Substitutions in a nanobody against a Limosilactobacillus SAP domain-containing protein

The target, a SAP domain-containing protein from Limosilactobacillus or possibly one domain of it, has this sequence: MKIPHTLSEFEQTYYYKTELVKLCRQLELPTSGTKAELNSYIRKYLNGTSATRIKPLRRKKRHHSLAYEEINLDTKLLDSGFSFNLEARKWFADYFGVKKFSFNKKMAIIKRKAETDHDTEMTVGDLILEMQNWDQSKLIYL

The starting binder is a nanobody (VHH) with this sequence: DVQLQESGGGLVQAGGSLRLSCAASGSILSFLRIGWWRQAPGKEREFVARIYMGLGPTLADSVKGRFTISIDSAENTLALQMNRLKPEDTAVYYCFARGNGKYWGQGTQVTVSS

Folding the sequences together gives this model.
Amino acid sequence: MKIPHTLSEFEQTYYYKTELVKLCRQLELPTSGTKAELNSYIRKYLNGTSATRIKPLRRKKRHHSLAYEEINLDTKLLDSGFSFNLEARKWFADYFGVKKFSFNKKMAIIKRKAETDHDTEMTVGDLILEMQNWDQSKLIYL
Amino acid sequence: DVQLQESGGGLVQAGGSLRLSCAASGSILSFLRIGWWRQAPGKEREFVARIYMGLGPTLADSVKGRFTISIDSAENTLALQMNRLKPEDTAVYYCFARGNGKYWGQGTQVTVSS
Repeated sequence: MKIPHTLSEFEQTYYYKTELVKLCRQLELPTSGTKAELNSYIRKYLNGTSATRIKPLRRKKRHHSLAYEEINLDTKLLDSGFSFNLEARKWFADYFGVKKFSFNKKMAIIKRKAETDHDTEMTVGDLILEMQNWDQSKLIYL
Repeated sequence: DVQLQESGGGLVQAGGSLRLSCAASGSILSFLRIGWWRQAPGKEREFVARIYMGLGPTLADSVKGRFTISIDSAENTLALQMNRLKPEDTAVYYCFARGNGKYWGQGTQVTVSS
């Protein structure tokens, strides 16, 4: 794939996301992320930033997905392999003593806030308590 | 405006015991979780033990079986009972609480001599 040598050359060409991944790979830049993220890596590189200084916004993706048995109250929400998946649903179902557990909007909001605040110390235990306090707060005010 | 104050640190020989205490200016039961972290010279701060309010305690693998964490609600204090202390347990121990914010104590020195 032809590599643009200047920022102007790069910006004059439309690239599909698959093409941006190829360019990043050829330039030894991060290859994972949104189209906007991949564009930003190439722009930084063409603007003079060394490839080794251009770090992925999600470089902690080295963590494997956690199995049910690996999840506990101290499991970190961020940078741990934890996600709202089938293994986590099974764990939460057992934790709450229910047959089926579904992640809800409250849990998504809490996890999103931890991501936004870079709260790398927030745990599954914190999520449970924040969710329970959410419902308790609603009950108090009703 | 929450204040945490540690006490009970000191010098102890290996195999000995210490009991750390953390006093809180507000109700300790109002936190989501409260616990202990420690930092040895030249090392990153590390988790020791915590209580998730209403869910129970968890401990770091390195201290399980030797340390016990508890809350005395009548005295409004958090305690860390440290038994069979090792030189590797030498650190500044910090009380930490999470609630509507994050609160750290000033720390208490624990030194374990061989």

The target site combines helical residues (Y95, G125, D126, I128, L129, E130, Q132, N133) with loop residues (L73, D74, K76, D119, E121, M122, T123), placing acidic side chains beside a hydrophobic patch. Residues are numbered sequentially along each chain, without an antibody numbering scheme. All structures and effects on binding here are computed, and none has been tested experimentally. Each variant is built on and compared with the baseline, the best design so far.

1. Is the L32F, R98A variant predicted to enhance binding? In the binder, L32 of CDR1 rests against target L129 and E130, while R98 of CDR3 forms salt bridges with target D119 and D126. No, it greatly reduces predicted binding, and no reliable complex emerges. Alanine cannot pair with the acids, and phenylalanine may fit poorly against the helix, but either substitution could be responsible.

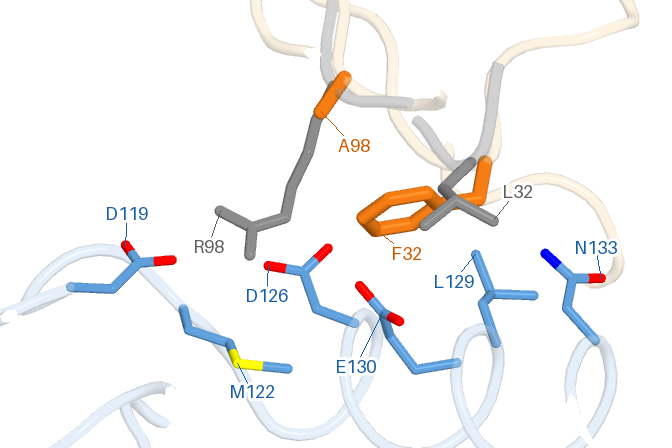
L32F and R98A are laid onto the baseline pose near target D119, D126, L129 and E130, with old side chains gray, new ones orange and target residues blue. The close-ups each come from a single predicted structure, whose polar contacts are dashed; the text follows the consensus of the predictions, so the two can differ.

2. Is the R33Y, L55F version expected to be a better binder than the baseline? Binder R33 makes a salt bridge with target D126 and a hydrogen bond to the E121 backbone. Binder L55, in CDR2, nestles against target L73, I128 and L129. No, it is a far poorer binder in the model, with no dependable pose. One or both aromatic rings may be the wrong shape for these sites.

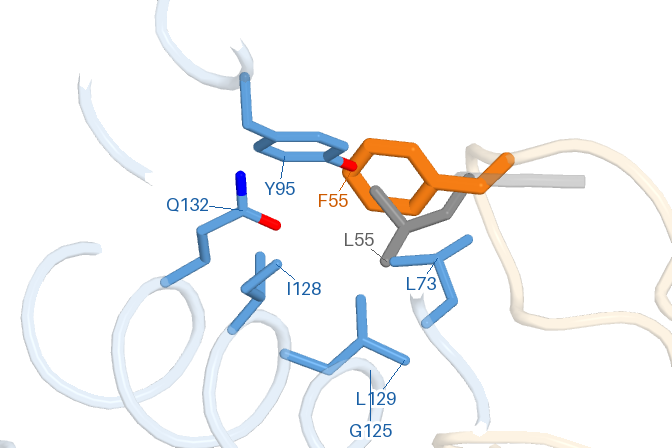
L55F is laid onto the baseline pose near target L73, I128 and L129.

3. Does L32M damage the modeled interface? The binder's leucine lies against target L129 and E130. No, it likely benefits binding. Methionine keeps those contacts and also reaches target D126, perhaps because its flexible, unbranched chain follows the helix surface more closely. L32M is carried into the baseline.

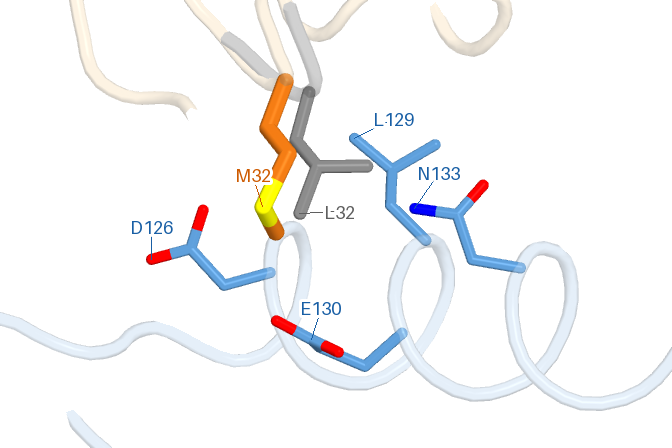
L32M is shown with target D126, L129, E130 and N133.

4. Will M53K let the binder engage the target more strongly in the model? Binder M53, in CDR2, only grazes target L129. No, predicted engagement is much weaker, and the binder has no well-defined placement. Lysine brings a charge near a hydrophobic residue, but such a marginal contact does not explain so large a loss.

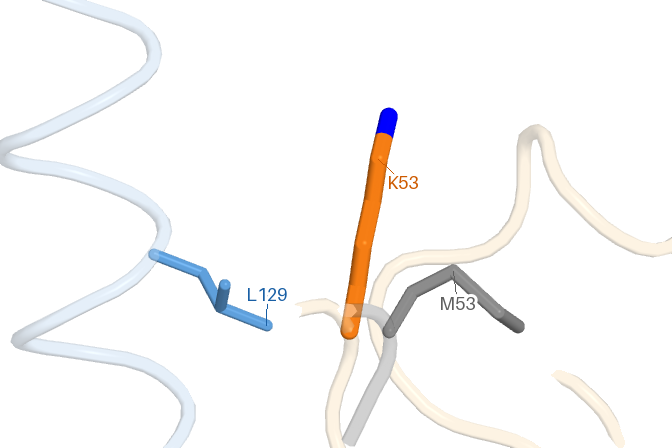
M53K is laid onto the baseline pose near target L129.

5. Does the L55Y, R98E variant enhance predicted binding? Binder L55 now contacts target L73, G125, I128 and L129, and binder R98 pairs with target D119 and D126. No, computed binding falls sharply, leaving no trustworthy pose. Glutamate would face acids that repel it, and tyrosine may crowd the hydrophobic patch. Their separate effects are unknown.

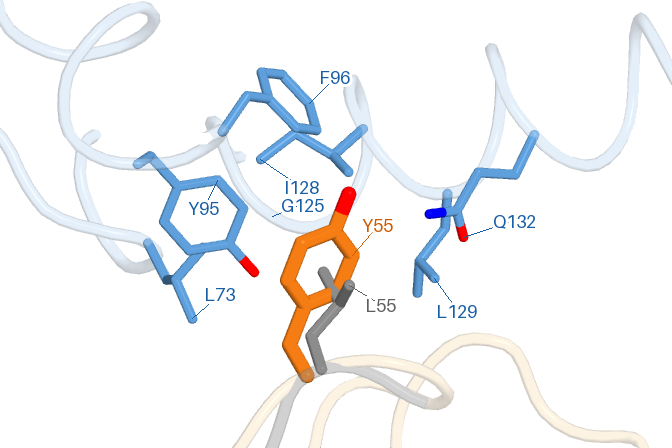
L55Y is laid onto the baseline pose near target L73, Y95, I128 and L129.

6. Is the Y52F, L55Y version a better binder by prediction? Binder Y52, in CDR2, lies against target L73, G125 and L129 and hydrogen-bonds to D74, T123 and the L73 backbone. Binder L55 covers the neighboring hydrophobic patch. No, it is predicted to be far poorer, and its position on the target is uncertain. Phenylalanine lacks the hydroxyl for side-chain hydrogen bonding, though the extra bulk at 55 could also account for the loss.

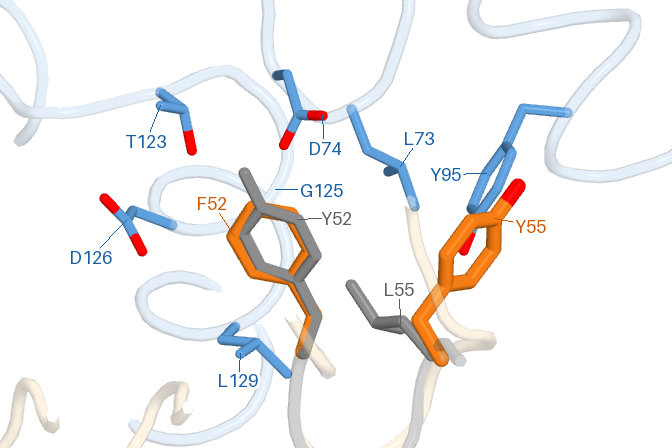
Y52F and L55Y are laid onto the baseline pose near target L73, D74, T123 and L129.

7. Do R33K and Y52N damage the computed interface? Binder R33 engages target D126 and the E121 backbone, while binder Y52 bridges the L73 loop and the helix carrying G125 and L129. Yes, binding likely suffers badly, and no convincing complex forms. Lysine preserves the charge at 33 with different geometry, and asparagine lacks the reach and flat surface of tyrosine. Either change may matter.

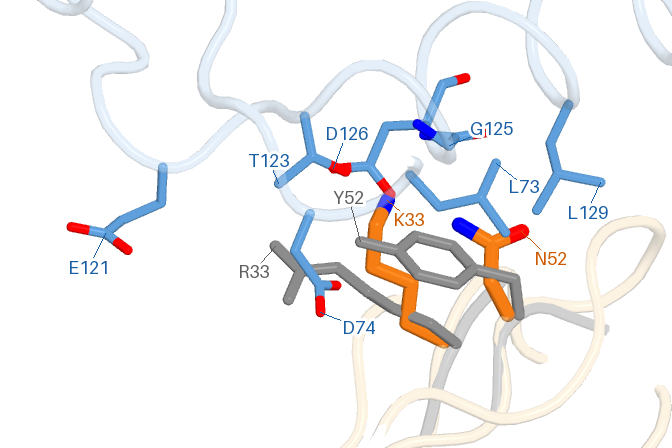
Y52N and R33K are laid onto the baseline pose near target L73, D74, E121, T123 and D126.

8. Will L55S strengthen the binder's predicted hold on the target? The binder's leucine sits among target L73, G125, I128 and L129. No, the modeled hold is far weaker, with no settled pose. Because this substitution comes alone, it shows that position 55 matters. Small, polar serine probably leaves the hydrophobic patch uncovered.

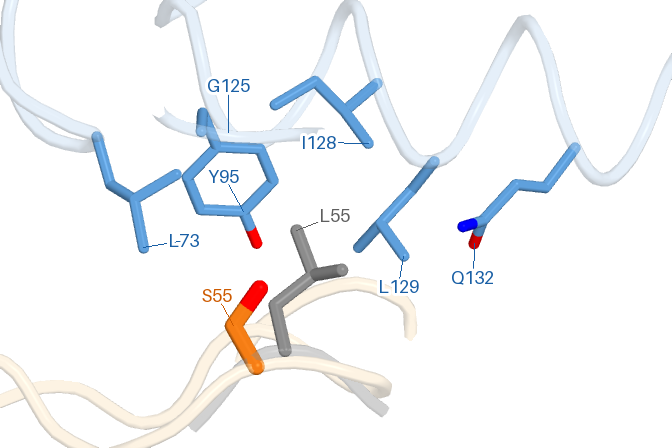
L55S is laid onto the baseline pose near target L73, G125, I128 and L129.

9. Is the R50M, L55E variant expected to enhance binding? Binder R50, in CDR2, forms a salt bridge with target D74, and binder L55 meets target L73, G125, I128 and L129. No, it reduces predicted binding severely, and the complex cannot be modeled reliably. Methionine cannot make the salt bridge, and glutamate would put a charge against nonpolar side chains. Both are plausible causes.

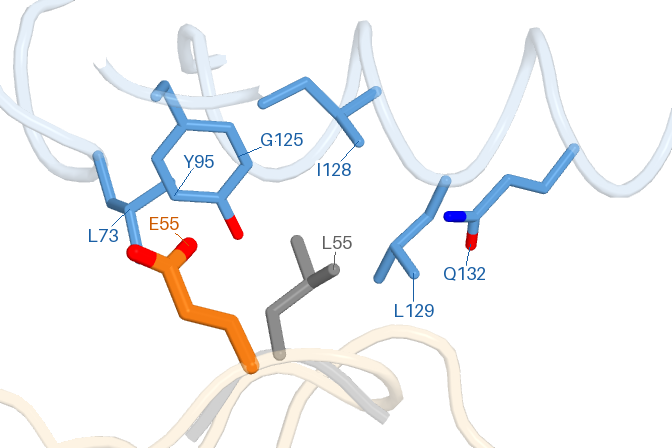
L55E is laid onto the baseline pose near target L73, I128 and L129.

10. Is the R33S, N100G version a better binder in the model? Binder R33 pairs with target D126 and hydrogen-bonds to the E121 backbone, while binder N100, in CDR3, has no lasting target contact. Yes, it is predicted to be the better binder by far. S33 hydrogen-bonds to D126, and G100 makes no steady contact. Binder W37 and F96 gain contact with target E121, and binder Y52 with D126, while binder M32 loses D126 and binder L55 loses G125. The smaller serine may let the surfaces settle together, or glycine may ease the CDR3 turn, so neither gets sole credit. Both join the baseline.

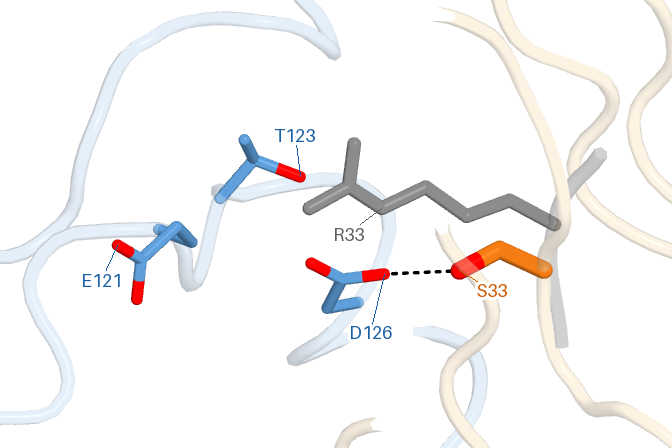
R33S is shown with target E121, T123 and D126.

11. Do R50Y and Y52R harm the predicted interface? Binder R50 pairs with target D74. Binder Y52 contacts target L73, G125, D126 and L129 and hydrogen-bonds to D74, T123 and the L73 backbone. Yes, binding likely suffers greatly, with no credible pose. The swap retains an arginine and a tyrosine, which suggests that their exact placement matters more than the loop's overall composition.

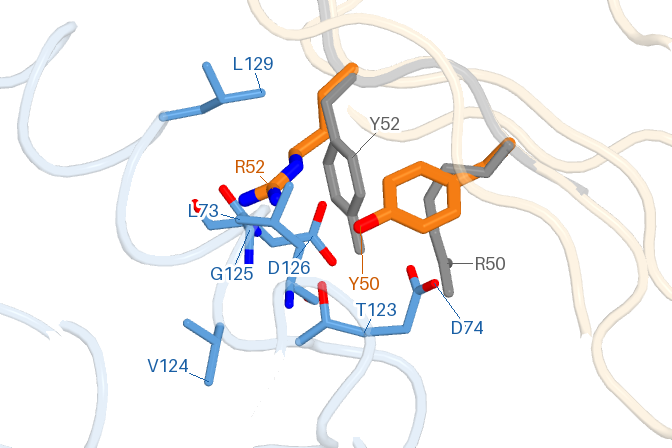
Y52R and R50Y are laid onto the baseline pose near target L73, D74, T123 and D126.

12. Will I34V let the binder engage the target more strongly in the model? Binder I34, in CDR1, has no persistent contact with the target. No, predicted engagement is about as strong. Valine also stays clear, and binder F96 loses its contact with target E121 at no evident cost. Trimming a side chain outside the interface seems to matter little, and the baseline stays.

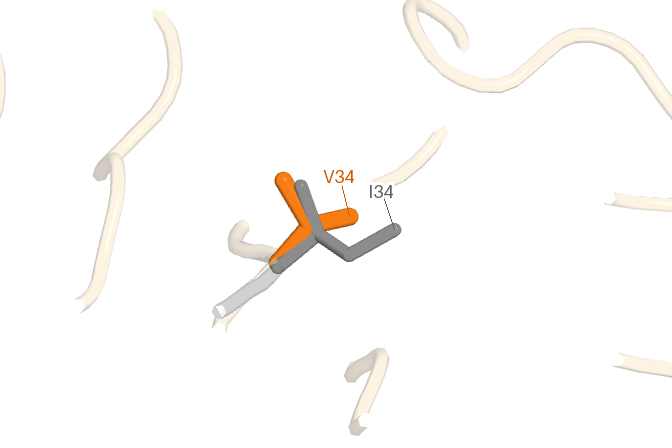
I34V is shown with no target residue close enough to draw.

13. Does the I34V, G99S variant enhance computed binding? Neither binder I34 nor binder G99, in CDR3, touches the target consistently. No, predicted binding is essentially unaltered. The new residues make no steady contact either, so the serine hydroxyl apparently finds no target partner. Neither substitution is kept.

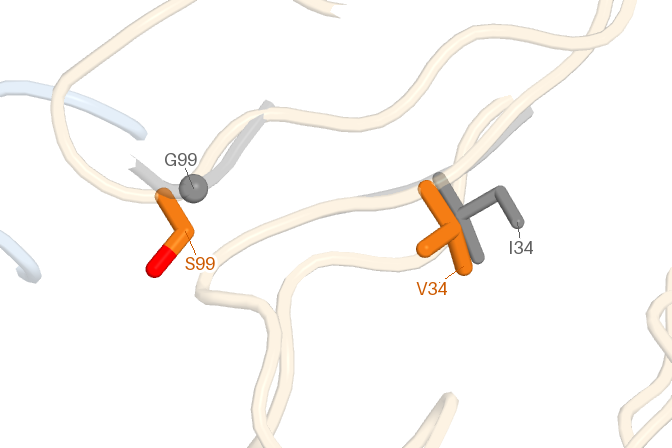
I34V and G99S are shown with no target residue near enough to draw.

14. Is the P57T, G99S version predicted to be a better binder? Binder P57, in CDR2, and binder G99 both lack stable target contacts. No, it is on par with the baseline in the model. T57 and S99 remain off the interface, although binder L55 regains contact with target G125. The loops seem to tolerate losing proline's rigidity and glycine's flexibility, and the baseline is unchanged.

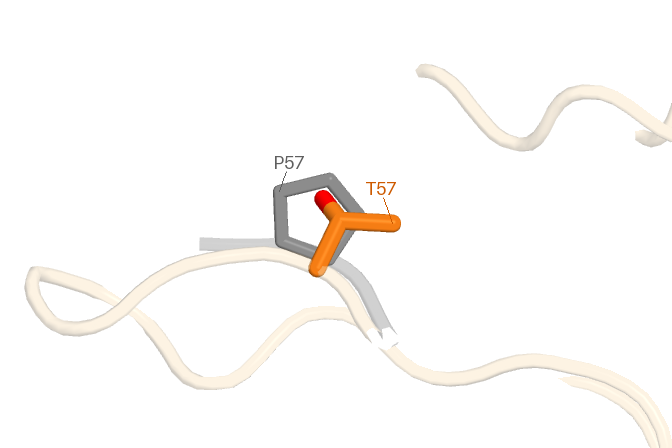
P57T is shown with no target residue close enough to draw.

15. Does Y52S damage the modeled interface? The binder's tyrosine lies against target L73, G125, D126 and L129, with hydrogen bonds to D74, T123 and the L73 backbone. Yes, binding likely suffers heavily, and no clear pose remains. Serine keeps a hydroxyl but probably cannot reach the same partners or fill the ring's space. This substitution isolates the importance of Y52.

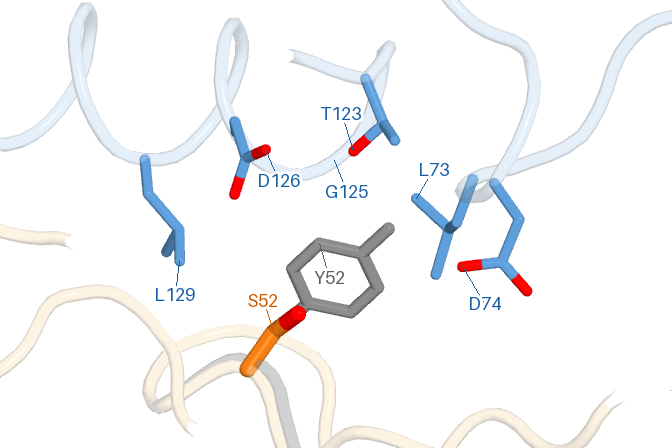
Y52S is laid onto the baseline pose near target L73, D74, T123, G125, D126 and L129.

16. Will I34V with M53K give stronger predicted engagement? Binder I34 sits away from the target, and binder M53 just brushes target L129. No, modeled engagement is about the same, and the baseline stays. V34 makes no steady contact and K53 still skims L129, while binder M32 gains target N133 and binder F96 loses target E121. The large loss with M53K in variant 4 does not recur. Its effect may depend on the accompanying residues at 33, 34 or 100, but the contacts do not show how.

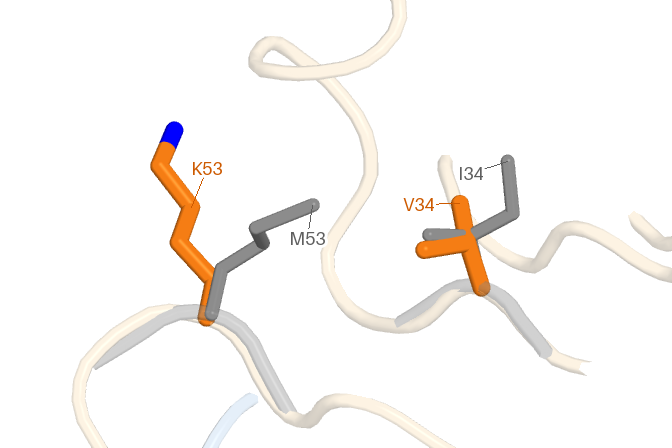
M53K and I34V are shown with no target residue near enough to draw.

17. Is the T58A variant expected to enhance binding? Binder T58, in CDR2, rests against target L73 and D74 and hydrogen-bonds to D74. No, it greatly reduces predicted binding. Alanine retains only a faint contact with D74. Binder R50 shifts its salt bridge from target D74 to D126, and binder W37 gains contact with target K76. Threonine probably helps hold the D74 loop in place, so removing it disturbs neighboring interactions too.

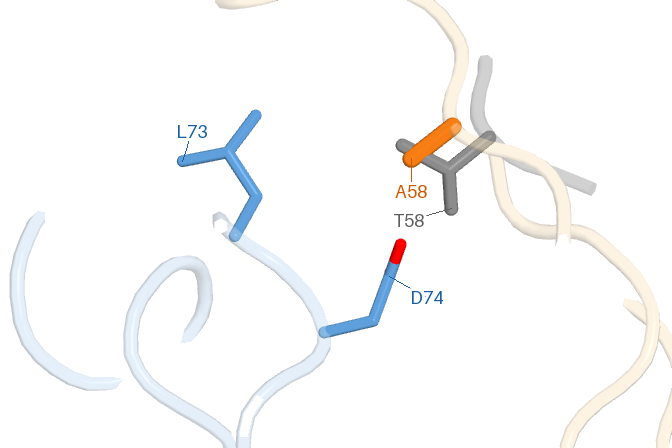
T58A is shown with target L73 and D74.

The best design overall is variant 10, which carries L32M, R33S and N100G. It has a confidently modeled interface and is predicted to bind far better than the start.

Its sequence is: DVQLQESGGGLVQAGGSLRLSCAASGSILSFMSIGWWRQAPGKEREFVARIYMGLGPTLADSVKGRFTISIDSAENTLALQMNRLKPEDTAVYYCFARGGGKYWGQGTQVTVSS

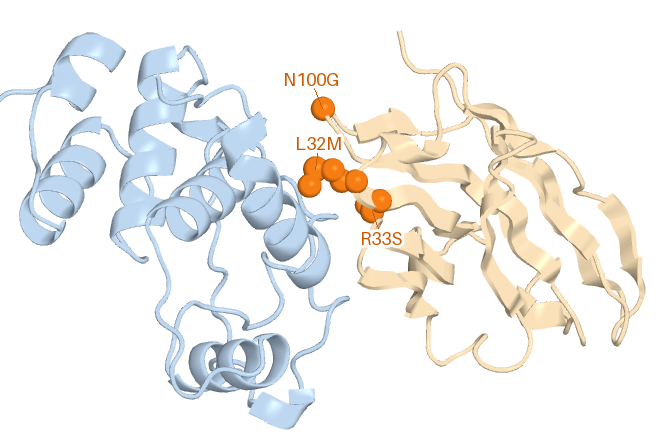
The whole final complex is shown with the target pale blue, the binder pale orange and the side chains that differ from the start as orange spheres.

What does this target want from a binder? The predictions favor a CDR2 with tyrosine at 52 to combine ring contact with hydrogen bonding, leucine at 55 against target I128 and L129, and threonine at 58 to hydrogen-bond with target D74. Single substitutions support each of these. In CDR1 they favor flexible, hydrophobic methionine at 32 and small, polar serine at 33 facing target D126, the latter tested only alongside glycine at 100.

Positive binder residues meet the target's acids: R50 pairs with D74, R98 with D119 and D126, and K102 with D119 and E121. The evidence here is less direct, since R50 and R98 change only in paired substitutions and K102 is never varied. Binder W37, F96 and W104 also lie against target E121, and binder F47 against D74.

The predictions argue against shrinking binder positions 52, 55 or 58. They also disfavor aromatic or acidic residues at 55 and the loss of arginine at 50 or 98, though only in combinations. The changes tried at 34, 57 and 99 offer no predicted gain, and lysine at 53 is neutral at best.